The target is a DUF362 domain-containing protein from Candidatus Bathyarchaeota archaeon.

Target sequence: MDEATVAIIKGDNPVNMVIEALEMIKADGTFRADERILVKPNYIDASHPSTGVTTDARVVEGIVKFLKEKGLNNIVIGEGSGLSDTMRAFETAGIDKVASRWKVDLMDLNDDEYVIADVPSPLALKTVRIAKTALNSAIISVPKLKLHRMAGVTLSLKNMMGVVSPKGQIHRSLSKKIADLVSLVKPRLAVIDGIIGGEGHELAKKPVEMNLVIAGFQ

Starting minibinder: MSFLDILDAEDLIVILSIFLKIFNSRGFKSLTEDVVKDIKNKNGRKLEFSFRPISDDDDDPTLVIHVRDDNGKPVKILFKVLNDDDDDKF

Structure prediction before any mutation:
């Protein structure tokens, strides 16, 4: 019987904690050496990660460092912010500096070429307009831990709403729309940023310092 | 989701208490014996706990927790407290 493995690291150094989590689940084994990897943090707006809203850049840095150390160099960091200018959100979190330091591409998915894709068994969405980079990449979803939300798998899948255009904020049948979206673009791997978690709804600035990283396959 | 969909708050308290005993024990140098405990989470599911270092060259022990998801699929949770003793962050 196949056993799913989840790593949870508590500590004081986010970069090292991410690397340890990914080593423990042997995350490099899910990627081919030449595969394009999209690292997708949650930057729904340009809030600083200390607010508990957005992904801590050190978690992204740990992922990039792990991948590069394993010889996986075809990396892009990408997000399509729904509520702010995406590049502004990158700058506020310091992701621009991470991308520059590690010589990886940084992409505003809202400016990507989009593909209209048919959902094979739609529950709510018959078609989805998806960023071409998301369709053509192995995806590492990097959501912020939300304390009132469902399990980490659901956090990872909900984070994928950032790869669609238009964003379609505050929709009825959100669970059905998430299911429709993941039929087309399922993350390979999730790394949940619990350094400073968010309490309340996803835009409430109610930070909770937890110092956790959670990693698992999708 | 809170961390609690895999483990409830009582399970986390027990896990942290075990790790605190290991981490703060003045006489605890190595863990050479599995400790198996049965605990019920808030959904009535039994959890079996064992812990041991994954590697002898790793000073930070790993707690291994075996659970089953709602479909009966086995899930192994590897929990580790990682303290960076290097001062390179100063």
């Amino acid at each position: 019987m196949d056993e799913a493995t989840v790593a949870i690291i508590k500590g004081d150094n986010p970069v090292n904690m991410v690397i340890e989590a990914l080593e423990m689940i042997k995350a490099d084994g899910t990627f081919r050496a030449d595969e394009r990897i999209l690292v997708k943090p949650n930057y729904i707006d340009a809030s600083h990660p200390s607010t508990g809203v957005t992904t801590d850049a050190r978690v992204v840095e740990g992922i990039v460092k792990f991948l590069k150390e394993k010889g996986l160099n075809n990396i892009v960091i990408g997000e399509g912010s729904g509520l702010s200018d995406t590049m502004r959100a990158f700058e506020t979190a310091g992701i621009d500096k991470v991308a520059s330091r590690w010589k990886v591409d940084l992409m505003d998915l809202n400016d990507d070429e989009y593909v209209i894709a048919d959902v094979p068994s739609p529950l709510a969405l018959k078609t989805v307009r998806i960023a071409k980079t998301a369709l053509n990449s192995a995806i590492i979803s990097v959501p912020k831990l939300k304390l009132h939300r469902m399990a980490g798998v659901t956090l990872s899948l909900k984070n994928m709403m950032g790869v669609v255009s238009p964003k379609g904020q505050i929709h009825r049948s959100l669970s059905k729309k998430i299911a429709d979206l993941v039929s087309l673009v399922k993350p390979r791997l999730a790394v949940i940023d619990g350094i400073i978690g968010g309490e309340g709804h996803e835009l409430a600035k109610k930070p909770v310092e937890m110092n956790l990283v959670i990693a698992g396959f999708q | 989701m809170s961390f609690l969909d895999i483990l409830d708050a009582e399970d986390l308290i027990v896990i942290l208490s075990i790790f605190l005993k290991i981490f703060n024990s003045r006489g605890f140098k190595s863990l050479t014996e599995d400790v198996v405990k049965d605990i019920k989470n808030k959904n009535g599911r039994k959890l079996e706990f064992s812990f041991r270092p994954i590697s002898d060259d790793d000073d930070d022990p790993t707690l291994v927790i075996h659970v089953r998801d709602d479909n009966g699929k086995p899930v192994k949770i590897l929990f580790k407290v990682l303290n960076d003793d290097d001062d390179d962050k100063f």

Every effect reported here rests on a computed assessment of the interface in a predicted structure, and nothing is measured.

## Trial 1

What does V81I do in the binder's fourth strand? The modelled interface is essentially unchanged, so the starting design remains the incumbent. Valine only grazes target Lys10, and isoleucine, despite its extra carbon, does the same.

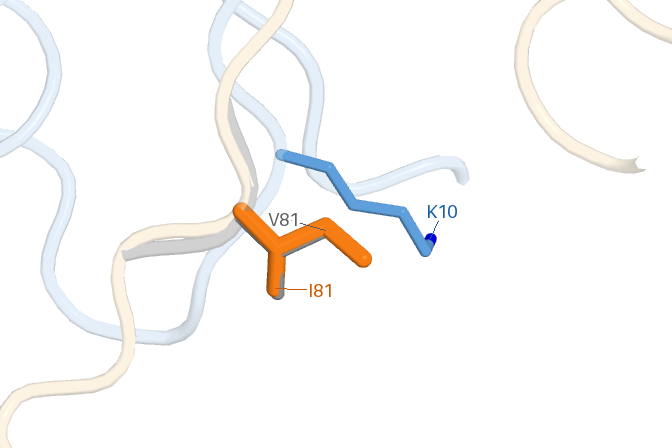
V81I beside target Lys10, with the old side chain gray, the new one orange and target residues blue. Dashes in these pictures mark polar contacts in a single prediction; a bond that most other predictions lack is treated as absent in the text.

## Trial 2

What about K73E, V75N, I77V and L78P, all in that strand? The modelled interface deteriorates sharply, leaving no reliable binding pose. In the incumbent, binder Val75 and Ile77 rest against target Ala4 and Ile8, while Leu78 forms backbone hydrogen bonds with target Val6 and Ile8. Proline lacks the amide hydrogen this strand pairing needs, making L78P the likeliest culprit, though it is not tested alone.

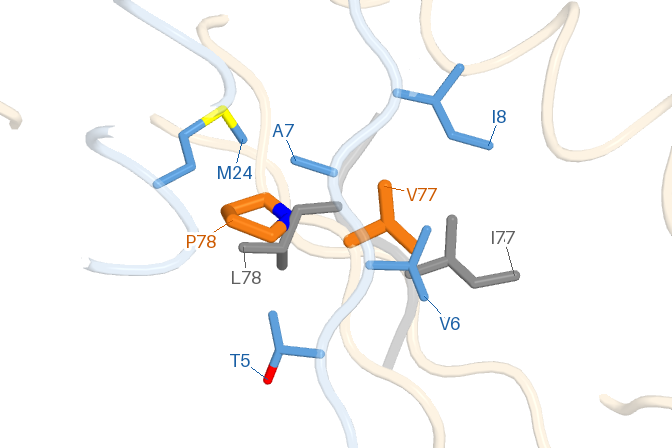
L78P and I77V, overlaid on the earlier pose, near target Thr5 to Ile8 and Met24.

## Trial 3

How do L4M, P74I and F90Q fare? They are predicted to stabilize the complex, and the variant becomes the incumbent.

Binder Met4, in a loop, reaches target Ile192, where leucine had no steady contact. Ile74 keeps proline's backbone hydrogen bond to target Ala4 and adds one to Asp2, plausibly extending the pairing with its free amide hydrogen. Position 90 stays off the interface. The pose also shifts, so the credit cannot be divided.

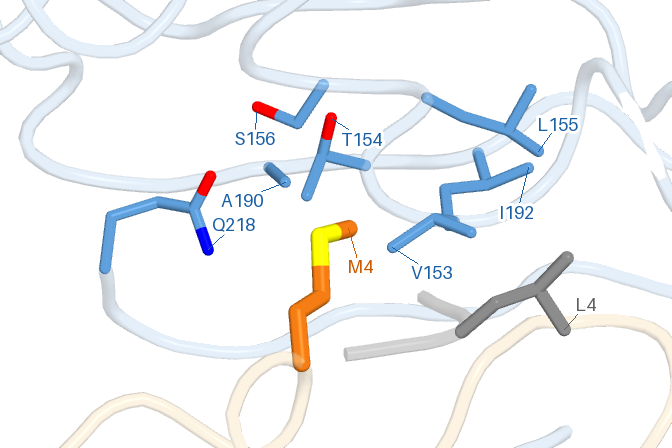
L4M, with the old binder overlaid on the new pose, near target Thr154, Ser156 and Ile192.

## Trial 4

What follows from S2A, K42M and F79R? The combination is predicted to destabilize the complex severely, and no dependable pose emerges. In the incumbent, binder Ser2 touches target Gln218, Lys42 brushes Met150, and Phe79 lies against Ile8 and Lys10. Arginine would put a positive charge beside a hydrophobic residue and a lysine, which may explain the loss.

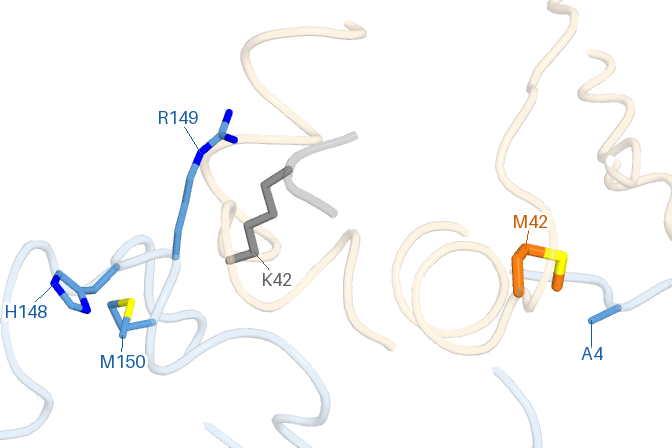
K42M, overlaid on the earlier pose, near target His148, Arg149 and Met150.

## Trial 5

How does the design respond to E10Q, F79N and K80V? The modelled interface deteriorates drastically, and the binder's placement becomes uncertain. The incumbent's Glu10, in its first helix, hydrogen bonds to the backbone of target His148 and Arg149, and its Lys80 forms a salt bridge with target Glu20. Both charges are removed, along with the aromatic ring covering target Ile8, so several causes are possible.

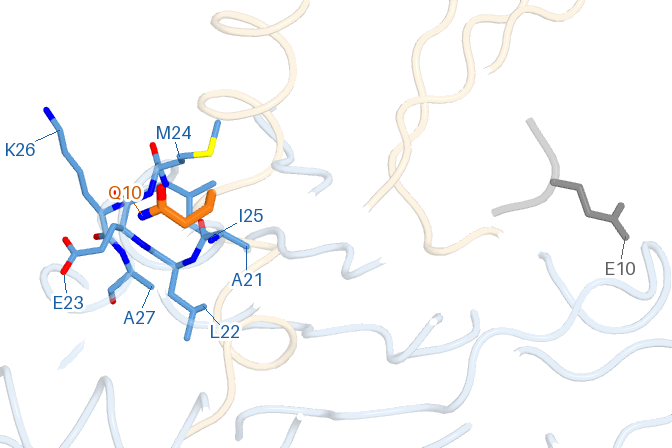
E10Q, overlaid on the earlier pose, with target Ala21 to Ala27 drawn.

## Trial 6

And E10Q together with I74L and L82F? Here the modelled interface deteriorates greatly. Binder Gln10 touches target Arg149 but loses glutamate's hydrogen bonds, and Leu74 gives up the backbone bond to target Asp2. Phe82, in the loop after the fourth strand, adds contact with target Met17. The lost polar contacts may outweigh that packing.

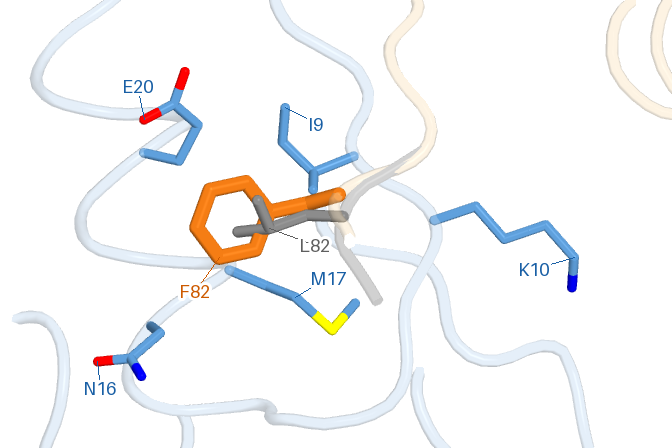
L82F among target Ile9, Lys10, Asn16, Met17 and Glu20.

## Trial 7

What happens with L78F, K80E and K89E? They are predicted to destabilize the complex heavily, with no credible pose. Glutamate at binder position 80 would face target Glu20, turning attraction into likely repulsion. Phenylalanine may also crowd the spot Leu78 fills against target Thr5 and Met24. Binder Lys89 has no steady contact to lose.

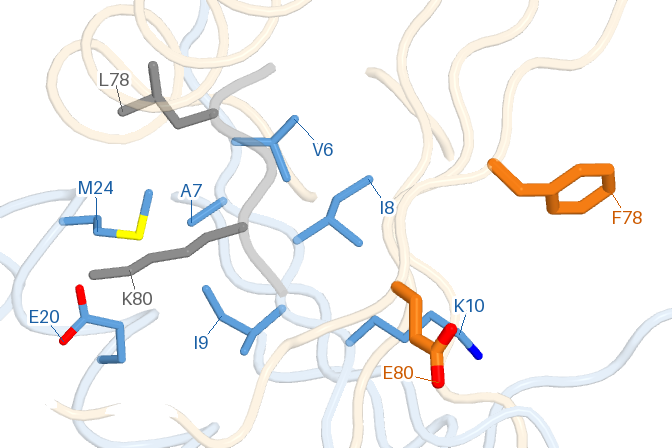
K80E and L78F, overlaid on the earlier pose, near target Val6 to Lys10, Glu20 and Met24.

## Trial 8

Where do E33G, L63Y, F79L and D84P lead? The modelled interface improves, and all of them enter the incumbent.

Binder Leu79 keeps the contact with target Ile8 while releasing Lys10, so an aromatic ring seems unnecessary. Pro84 settles against target Asp12, which aspartate only skimmed; this removes a like charge and may stiffen the loop. Positions 33 and 63 make no steady target contact before or after. No edit's contribution is isolated.

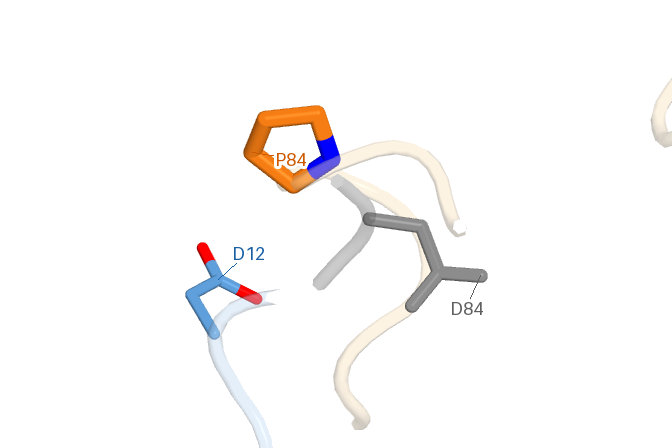
D84P, with the old binder overlaid on the new pose, beside target Asp12.

## Trial 9

What do D8L, K73Y, I77S and D87N bring? The modelled interface deteriorates markedly and the pose moves. Binder Leu8 forfeits aspartate's salt bridge with target Arg149. The small, polar Ser77 still touches target Val6 but no longer covers Ile8, while Tyr73 and Asn87 have little or no contact. Losing both a charge pair and hydrophobic cover is a plausible cause.

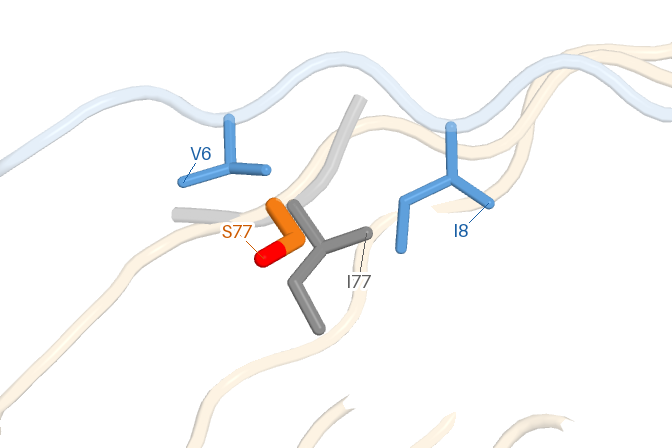
I77S next to target Val6 and Ile8.

## Trial 10

What is the effect of A9P, early in the binder's first helix? It is predicted to destabilize the complex. Alanine lightly touches target Leu145, Lys146 and Leu155, whereas proline presses against Leu145 and Gly152. Other contacts appear too, so the contacts alone do not explain the decline. The site may simply favor a small side chain.

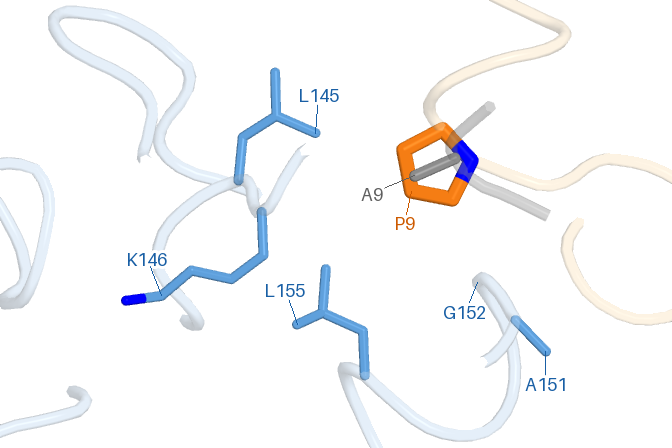
A9P near target Leu145, Lys146, Gly152 and Leu155.

## Trial 11

How about S2Q, I13M, K76H and L82W? With these, the modelled interface deteriorates. Binder Met13 spreads from target Met210 onto Leu145, Leu147 and Leu212, and Trp82 adds contact with target Asn16 and Glu20. However, Gln2 loses serine's hydrogen bond to target Gln218, and His76 loses lysine's salt bridge with target Glu3. Broader packing apparently fails to make up for them.

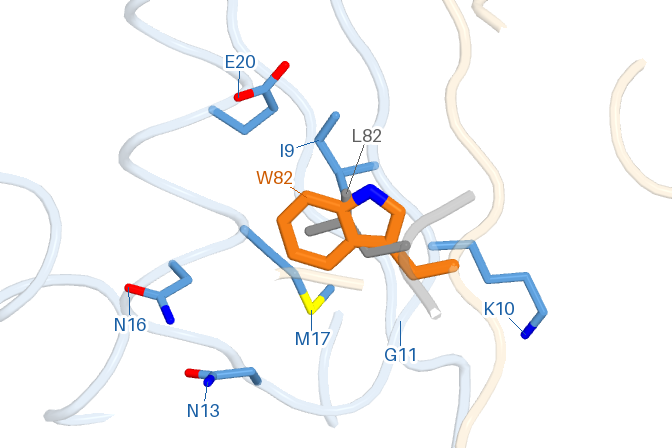
L82W near target Ile9, Lys10, Asn16, Met17 and Glu20.

## Trial 12

What does V75A do in the paired strand? This lone edit is predicted to destabilize the complex strongly. Valine only brushes target Ala4 and Val6, and alanine still brushes Ala4. Yet binder Ser2, Met4 and Leu12 lose interactions with target Gln218, Ile192 and Ile214, respectively. Valine favors strands, so its role may be to hold the binder in shape.

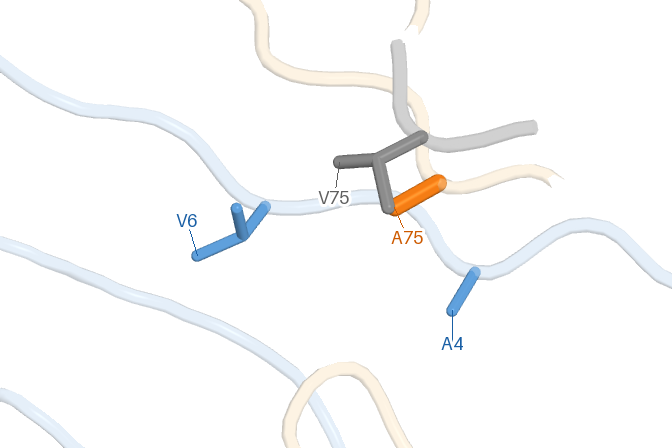
V75A beside target Ala4 and Val6.

## Trial 13

What does K80V do by itself? The modelled interface deteriorates so far that no trustworthy pose remains. Binder Lys80 lays its long chain against target Met24 and Glu20, ending in the salt bridge with Glu20. Valine suits a strand but has neither the reach nor the charge. This edit could suffice to explain trial 5.

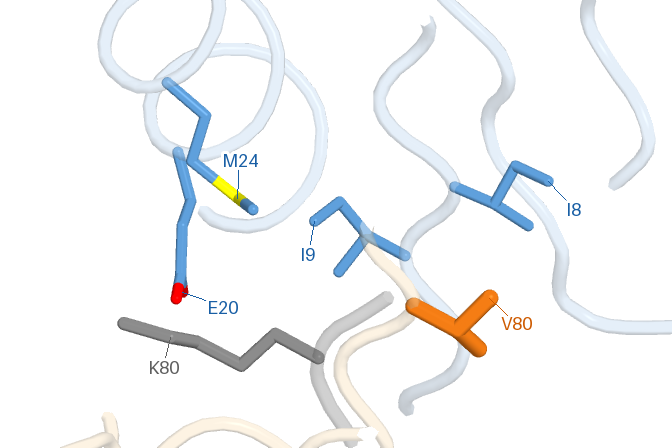
K80V near target Ile8, Ile9, Glu20 and Met24.

## Trial 14

How do A9V, K76R and D87G turn out? Together they are predicted to destabilize the complex. Binder Arg76 keeps the backbone bonds to target Ala4 and Val6 but, despite its positive charge, loses the salt bridge with Glu3. Val9 leans on target Leu145, and Gly87 drops a faint contact with target Asn16. The missing bridge or added bulk at position 9 could be responsible.

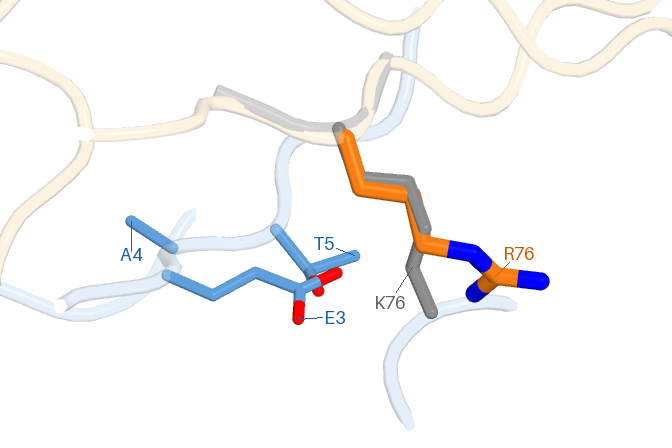
K76R near target Glu3, Ala4 and Thr5.

## Trial 15

What does V81I do on the present incumbent? This time the modelled interface improves, and the edit is kept. Either side chain merely grazes target Lys10, so the contacts offer no explanation. The difference from trial 1 may reflect edits adopted since, such as nearby F79L and D84P.

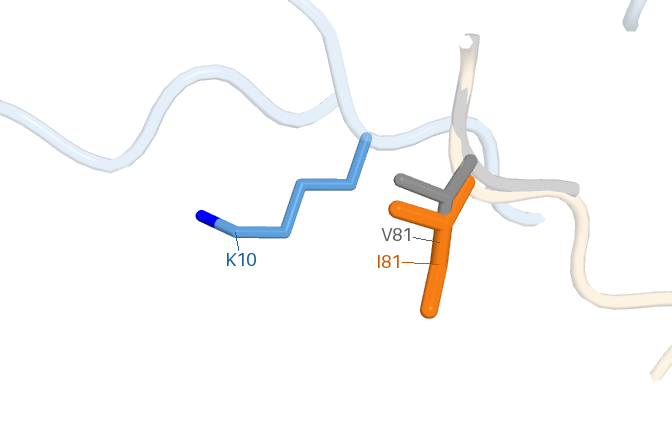
V81I beside target Lys10.

## Trial 16

What comes of R45K, T62N, N71K and L79K? The modelled interface deteriorates steeply, with no convincing pose. In the incumbent, binder Arg45 and Asn71 make no steady target contact, and Thr62 just reaches target Met24. Leu79 covers target Ile8, so a charged lysine there is the main suspect. This fits the arginine and asparagine variants, although each also carries other edits.

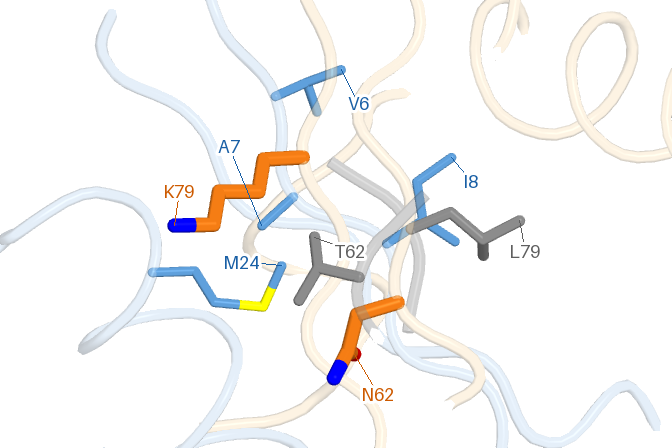
L79K and T62N, overlaid on the earlier pose, near target Val6, Ala7, Ile8 and Met24.

## What the target wants

The best design comes from trial 15 and carries L4M, E33G, L63Y, P74I, F79L, V81I, D84P and F90Q. Its modelled interface is confidently placed and greatly improved over the start.

Final sequence: MSFMDILDAEDLIVILSIFLKIFNSRGFKSLTGDVVKDIKNKNGRKLEFSFRPISDDDDDPTYVIHVRDDNGKIVKILLKILNPDDDDKQ

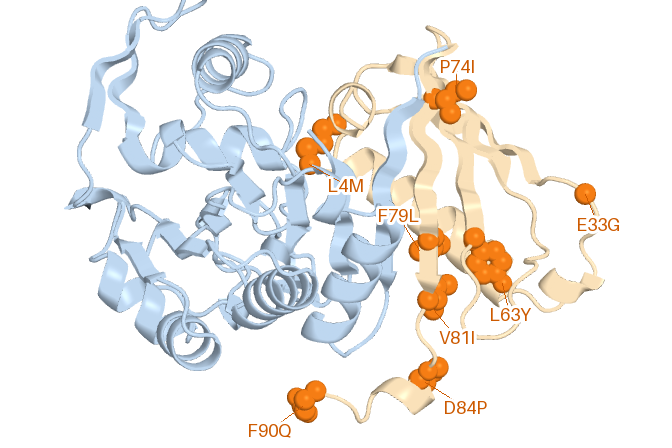
The final complex, with the target pale blue, the binder pale orange and side chains that differ from the start as orange spheres.

The predictions favor a binder strand that pairs with the target from Asp2 to Lys10, through the backbones of binder Ile74, Lys76, Leu78, Lys80 and, just past the strand, Leu82. Along it, they favor hydrophobic residues at 77 and 79 over target Ile8, leucine at 78 against target Met24, and β-branched residues at 75 and 81. Lysines at 76 and 80 meet target Glu3 and Glu20. Val75 and Lys80 have the firmest support, since replacing either alone causes a large predicted loss.

Beyond the strand, binder Phe3, Leu12, Ile13 and Leu16 cover a hydrophobic patch that includes target Met210, Leu212 and Ile214. Binder Ser2 hydrogen bonds to target Gln218, and Met4 ends up against target Thr154 and Ser156.

The predictions argue against proline within the paired strand, polar residues at 77 or 79, and larger residues at 9. More tentatively, they discourage aromatics at 82 and removing the acids at binder positions 8 and 10. In these models, extra packing does not appear to compensate for lost hydrogen bonds and salt bridges.